Researcher: The target is the tRNA threonylcarbamoyladenosine biosynthesis protein TsaE: MNLTYTFESIDQIAQQLIDKIKQEPLPILFEGEMGAGKTTLIKAMVKALDSLDRVSSPTFSLVNEYHSPSGPIFHFDFYRINQEEEAYDIGFEEYLNQDSWCFIEWPQKITNLLPKKHYLIKIMKKNEFSRVLILNKKQLNMVK

The starting nanobody, numbered sequentially along its chain, is: EVQLVESGGGLVQAGGSLRLSCVASGITIRDHDMAWYRQPPGNERDWVATIDDEEPFYADSVKGRFTVSRDNAKNTLYLQMNSLEPEDTATYYCWDFDDNIWGQGTLVTVSS

In silico complex, binder last:
């Protein structure tokens, strides 16, 4: 599905995304250029999960944990890693095996570690003040 | 180096059809998410359509009239535009989402 939003409507869009995804929970990958608004959307989605925690991008720590009534939320940002092994070393796969929300920025940095089933949210600039997001459910081909 | 070259624009009467092509080099188009944008005269660039893993997505203004597709053998992205309206007049751009690379555009003019 695709949705258009602004800063004023982002909370409504975030609630729509959460309501859709909770029907079949999977890790959520976020793609978009620098400054597309990935962390801003994640902040709105964490708020939609009734978390009171302050959301920021974990570019140096690689992962932040937020608390919600629905369980823990793990927010990853792989922008600064040089090798996929860095994600493996923080136990990325163990986070995926928990009954938790996983929000993953810059997933293209860890292509070989990505969960086979996931949601992909692509954020694109529509114009200066609005964004288009595309939500897709993905199954990675692990042929050979 | 990645390059995208659009073609197929021109003058067409309202109600007519055009097919735009975007030939890619430096990438294998099958492996990339691709989009079409348009910039009406004097206005900002606006999203038209995206193809993501063979699944198309459309702006409401073009849904049902436009079709995005690709031919992997020719490394080419297409936009089939039917039932054209004067409001569709714009420069149309091909965009590679993964590399953030734009083509130079092709002008479509729809006369009433």

Modeller: All the structures and binding effects here come from computation rather than measurement.

Researcher: If I introduce Phe57Tyr in the binder's CDR2, does predicted binding go down?

Modeller: No, it goes up. The starting design has no reliable placement on the target, whereas Tyr57 rests against target Met1, Asn2 and Ile134 and hydrogen-bonds to Asn136. The added hydroxyl probably helps anchor the ring on this partly polar patch. This becomes the template.

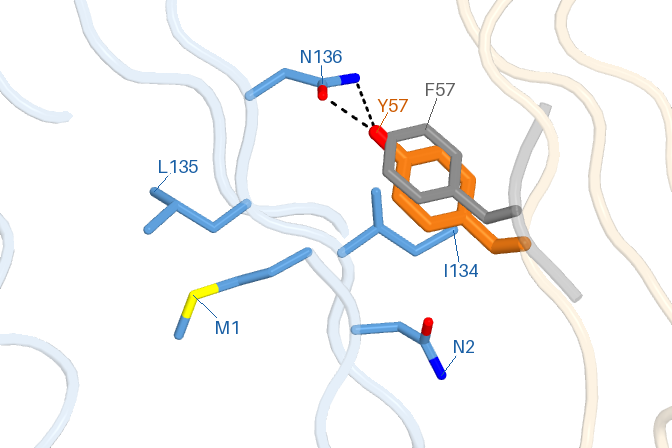
Phe57Tyr near target Met1, Asn2, Ile134 and Asn136, with the old side chain gray, the new one orange and target residues blue. These views use one predicted model apiece and draw its polar contacts as dashes; the text goes by what most predictions agree on, which may be fewer bonds.

Researcher: Would a Tyr57Asp variant outcompete the template?

Modeller: No, it is predicted to lose heavily. Tyrosine's contacts give way to an uncertain pose, presumably because a short, charged aspartate cannot cover target Met1 and Ile134 as a ring does. Tyr57 stays.

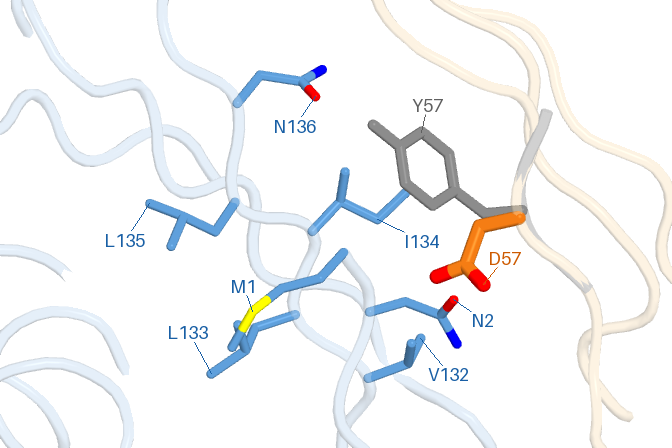
Tyr57Asp laid onto the earlier pose, near target Met1, Asn2, Ile134 and Asn136.

Researcher: Characterise the effect of Thr50Trp with Asp52Phe, both in CDR2.

Modeller: Very unfavourable: predicted binding suffers badly. In the template, Thr50 touches target Ile134, while Asp52 hydrogen-bonds to Asn136 and forms a salt bridge with Lys138. The variant finds no dependable pose. Two bulky aromatics may crowd this surface, though their effects cannot be separated.

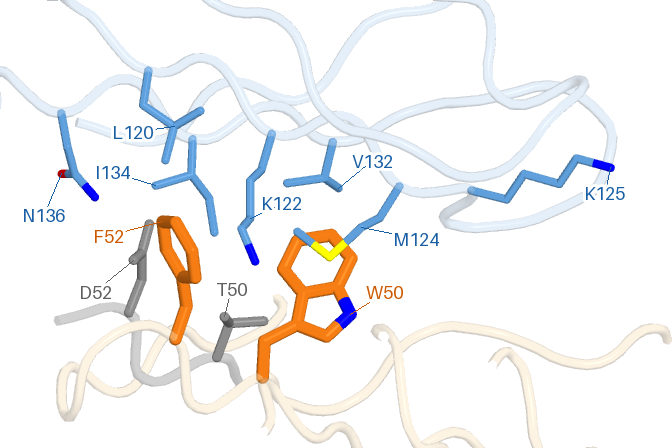
Asp52Phe and Thr50Trp near target Lys122, Met124, Ile134 and Asn136.

Researcher: If I make Pro56Thr in CDR2, does modelled binding weaken?

Modeller: No, it holds about steady. Although next to the binder's Tyr57, neither proline nor threonine keeps contact with the target. The template is unchanged.

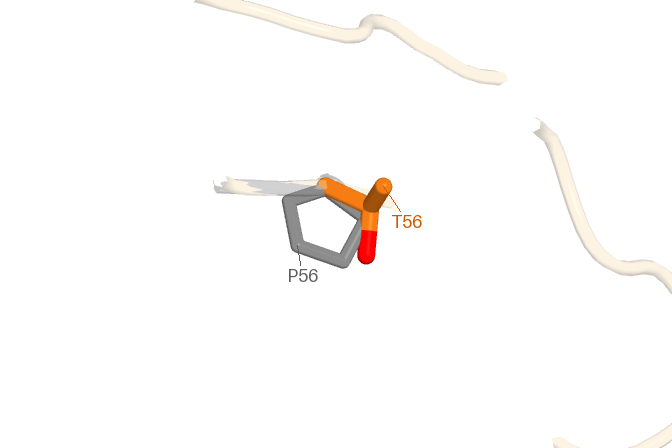
Pro56Thr, with no target residue close enough to be drawn.

Researcher: Would Asp31Tyr, in CDR1, beat the template?

Modeller: Plausibly not; the predictions look evenly matched. Neither side chain touches the target consistently, so the ring apparently has nothing to grip. Asp31 stays.

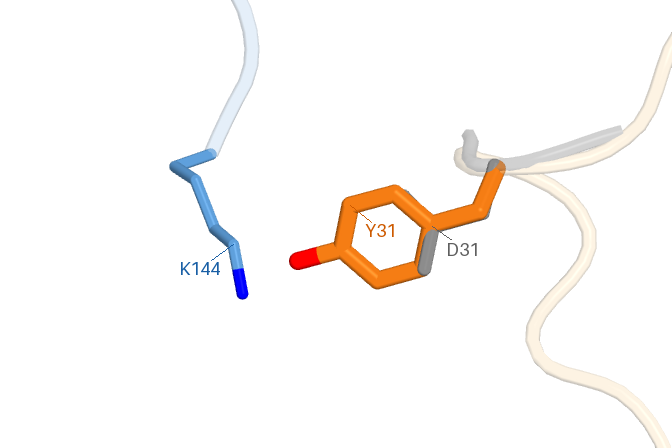
Asp31Tyr with target Lys144.

Researcher: What is the effect of Tyr58Glu in CDR2?

Modeller: Unfavourable: predicted binding suffers. Tyr58 only grazes target Asn2, yet glutamate leaves the pose uncertain. So faint a contact hardly explains this; the ring may support the nanobody's own structure. Tyr58 stays.

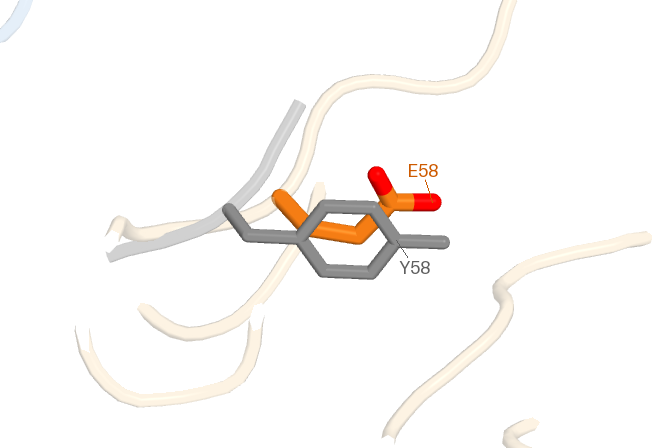
Tyr58Glu, with no target residue near enough to show.

Researcher: If I introduce Arg30Gln in CDR1, does expected binding fall?

Modeller: No, it stays about level. Neither residue engages the target steadily. Elsewhere, the binder's Phe97 picks up a contact with target Gly32, without evident benefit. The template stands.

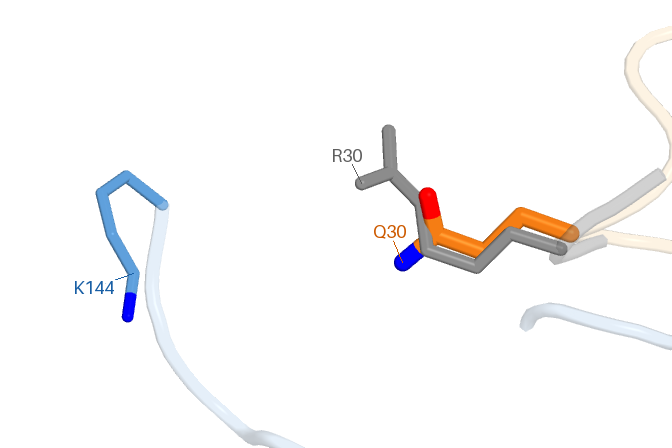
Arg30Gln with target Lys144.

Researcher: Would a variant combining Arg30Ser, Asp33Leu and Met34Leu in CDR1 with Asp99Leu in CDR3 outcompete the template?

Modeller: Yes, by a wide predicted margin. Only position 33 holds the target directly: aspartate forms a salt bridge with Lys122, whereas leucine lies against both Lys122 and Met124. The binder's Phe97 also reaches target Gly32, and its Asp52 loses the bridge to Lys138. Covering methionine and lysine's hydrocarbon stem may help, but no single mutation can take the credit. All four enter the template.

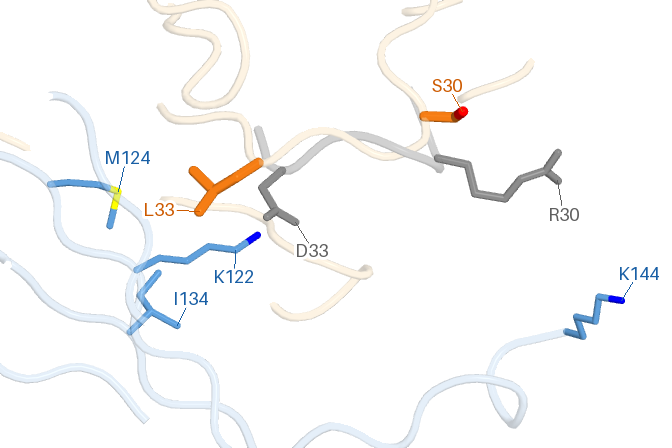
Asp33Leu and Arg30Ser with target Lys122, Met124, Ile134 and Lys144.

Researcher: Characterise the effect of Asp31Arg in CDR1.

Modeller: Neutral: predicted binding is essentially unaltered. Like aspartate and tyrosine, arginine finds no lasting partner here. The binder's Asp53 loses its salt bridge to target Lys138, apparently at little cost. Asp31 stays.

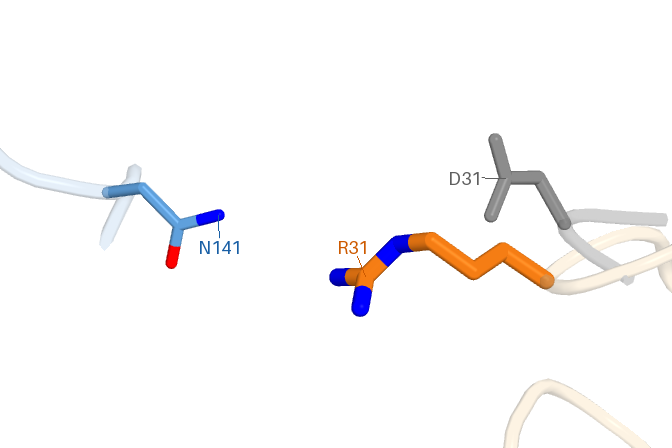
Asp31Arg with target Asn141.

Researcher: If I combine Thr50Val, Asp52Arg, Asp53Phe and Tyr58Phe in CDR2, does predicted binding go down?

Modeller: Yes, it drops sharply, and no reliable pose remains. In the template, Thr50 touches target Ile134, Tyr58 brushes Asn2, and Asp52 and Asp53 pair with Lys122 and Lys138 respectively. Removing both acids and bringing arginine near those lysines is a likely cause, though nothing isolates it. None is kept.

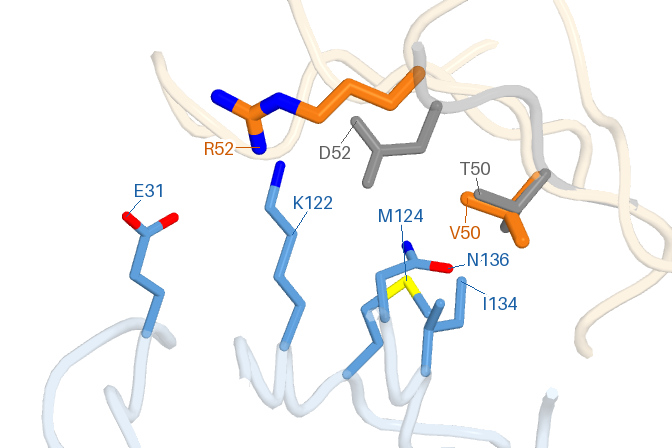
Asp52Arg and Thr50Val laid onto the earlier pose, near target Lys122, Met124, Ile134 and Asn136.

Researcher: Would Leu33Thr, in CDR1, outcompete the template?

Modeller: Yes, the prediction says it would. Threonine gives up leucine's contact with target Met124, but stays against Lys122 and adds a hydrogen bond to it. Its methyl and hydroxyl plausibly suit lysine's greasy stem and polar tip. Thr33 joins the template.

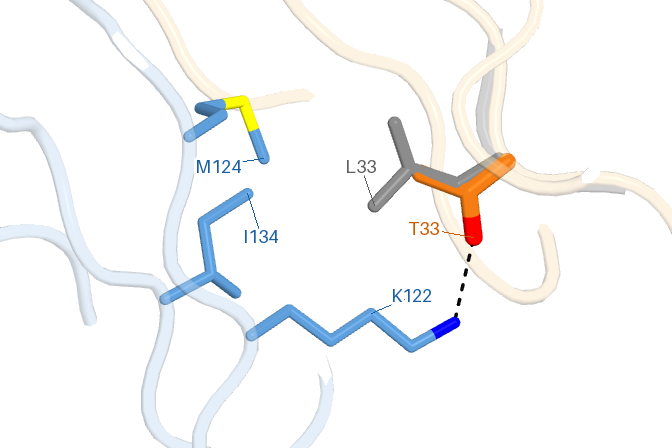
Leu33Thr near target Lys122, Met124 and Ile134.

Researcher: How would you characterise Asp52Thr together with Tyr57His in CDR2?

Modeller: Favourable: predicted binding improves. Position 52 trades salt bridges to target Lys122 and Lys138, and a hydrogen bond to Asn136, for contact with Ile134. His57 still covers target Met1, Asn2 and Ile134, but hydrogen-bonds to Asn2 instead of Asn136. The binder's Glu54 now meets Asn136 and pairs with Lys138, perhaps compensating for the lost acid. The gain belongs to the pair, and both enter the template.

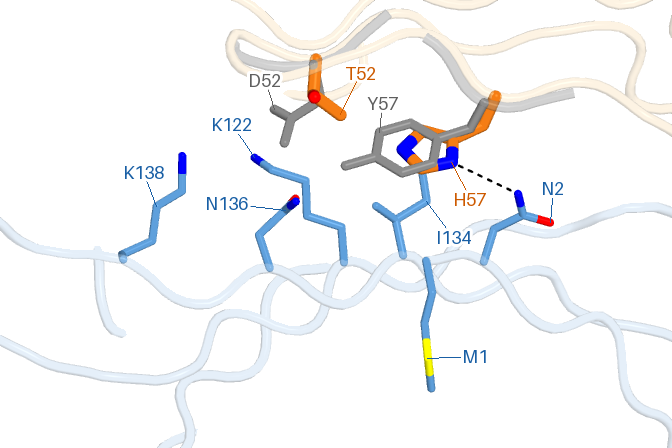
Tyr57His and Asp52Thr near target Met1, Asn2, Lys122, Ile134, Asn136 and Lys138.

Researcher: If I introduce Phe97Tyr in CDR3, does modelled binding go down?

Modeller: Yes, it drops. Phenylalanine nestles against target Glu31, Gly32, Lys122 and Met124. Tyrosine keeps the last two and hydrogen-bonds to the backbone of Glu31 and Ile123, but the binder's Thr33 loses its hydrogen bond to Lys122. Accommodating the hydroxyl seems to cost more than it returns, so Phe97 stays.

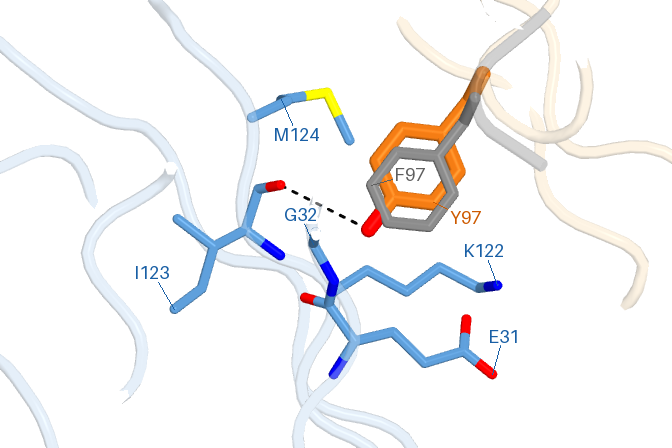
Phe97Tyr among target Glu31, Gly32, Lys122, Ile123 and Met124.

Researcher: Would Thr50Val, Thr52Asp and Glu54Lys in CDR2, plus Phe97Leu in CDR3, beat the template?

Modeller: No, that variant is predicted to lose badly, with no settled pose. All four original residues touch the target: the threonines share Ile134, Glu54 pairs with Lys138, and Phe97 joins Thr50 on Met124. Lys54 could repel target Lys138, and leucine offers less surface than phenylalanine, but the blame cannot be divided. The template stands.

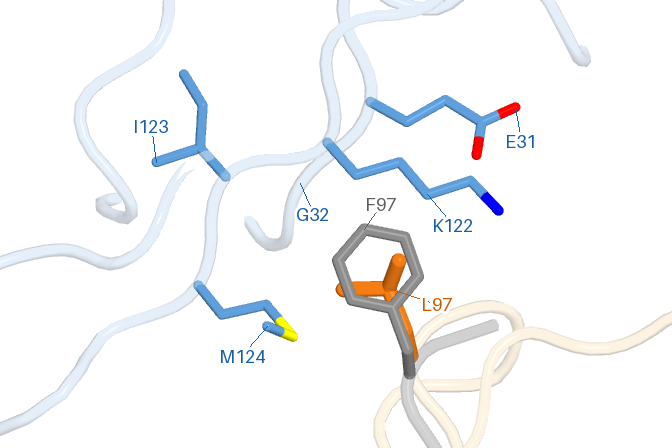
Phe97Leu among target Glu31, Gly32, Lys122, Ile123 and Met124.

Researcher: Characterise the effect of Thr50Met in CDR2.

Modeller: Unfavourable: predicted binding suffers. Methionine touches target Met124 and Ile134 just as threonine does, but the binder's Thr52 loses its contact with Ile134. The longer chain may crowd its neighbour. Valine appears only in losing combinations, so threonine's hydroxyl could matter as well as its size. Thr50 stays.

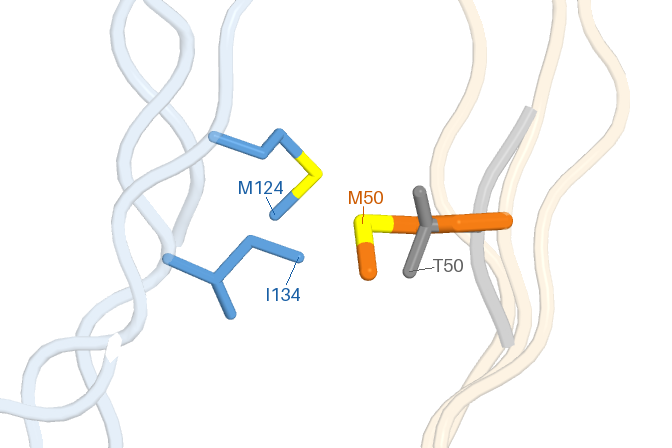
Thr50Met beside target Met124 and Ile134.

Researcher: If I pair Asp53Asn in CDR2 with Trp95Phe in CDR3, does expected binding fall?

Modeller: Yes, steeply, and the pose becomes uncertain. Asparagine lacks the charge for Asp53's salt bridge to target Lys138, and phenylalanine shrinks the ring system that leans on Met124. That bridge is lost harmlessly in the Asp31Arg trial, which hints at Trp95 mattering more, but neither mutation is tried alone. Neither is kept.

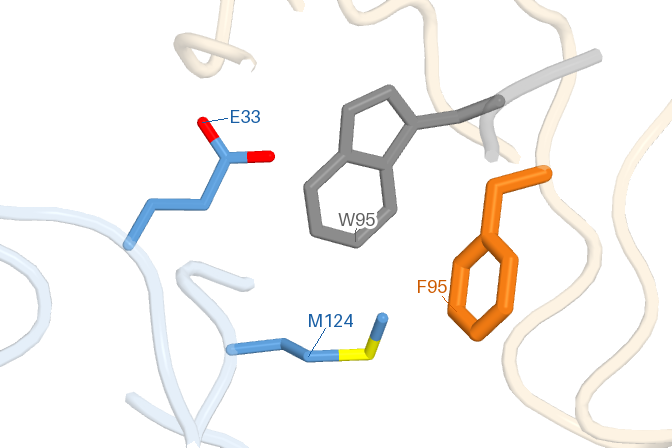
Trp95Phe near target Glu33 and Met124.

Researcher: Which design comes out best overall?

Modeller: The template from the Asp52Thr and Tyr57His trial. It differs from the start by Arg30Ser, Asp33Thr, Met34Leu, Asp52Thr, Phe57His and Asp99Leu, and is predicted to bind far better, with a confidently modelled interface: EVQLVESGGGLVQAGGSLRLSCVASGITISDHTLAWYRQPPGNERDWVATITDEEPHYADSVKGRFTVSRDNAKNTLYLQMNSLEPEDTATYYCWDFDLNIWGQGTLVTVSS

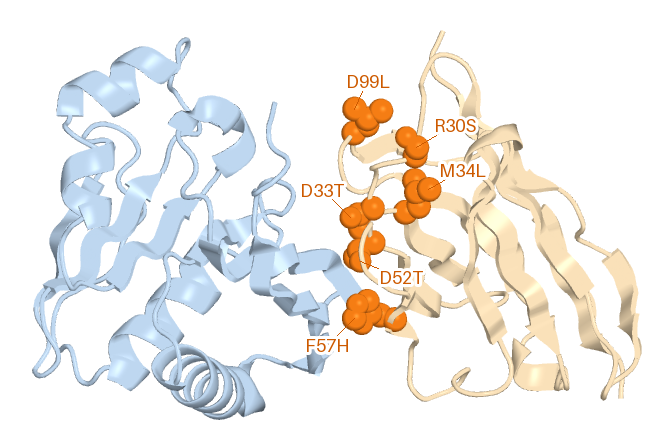
The whole final complex, with the target pale blue, the binder pale orange and side chains that differ from the start as orange spheres.

Researcher: So what does this target want from a binder?

Modeller: The predictions favour covering Met124 and Ile134 on the target's strands while offering polar partners to the nearby lysines and asparagines. On the binder, that means compact threonines at 50 and 52, Trp95 and Phe97 against target Met124, and a ring that can hydrogen-bond, histidine or tyrosine, at 57. Thr33 suits target Lys122, while the acids at 53 and 54 face Lys138.

The framework contributes too, though no trial varies these contacts: the binder's Tyr37 and Trp47 hydrogen-bond to the backbone of target Lys125 and Lys126 respectively, and its Asp46 forms a salt bridge with Lys126. Binder positions 30, 31 and 56 tolerate the single mutations tried.

The predictions argue against a longer side chain at binder position 50, an acid at 57 or 58, and tyrosine at 97. Less certainly, because the evidence comes from combined mutations, they disfavour shrinking Trp95 or placing positive charge near the target's lysines.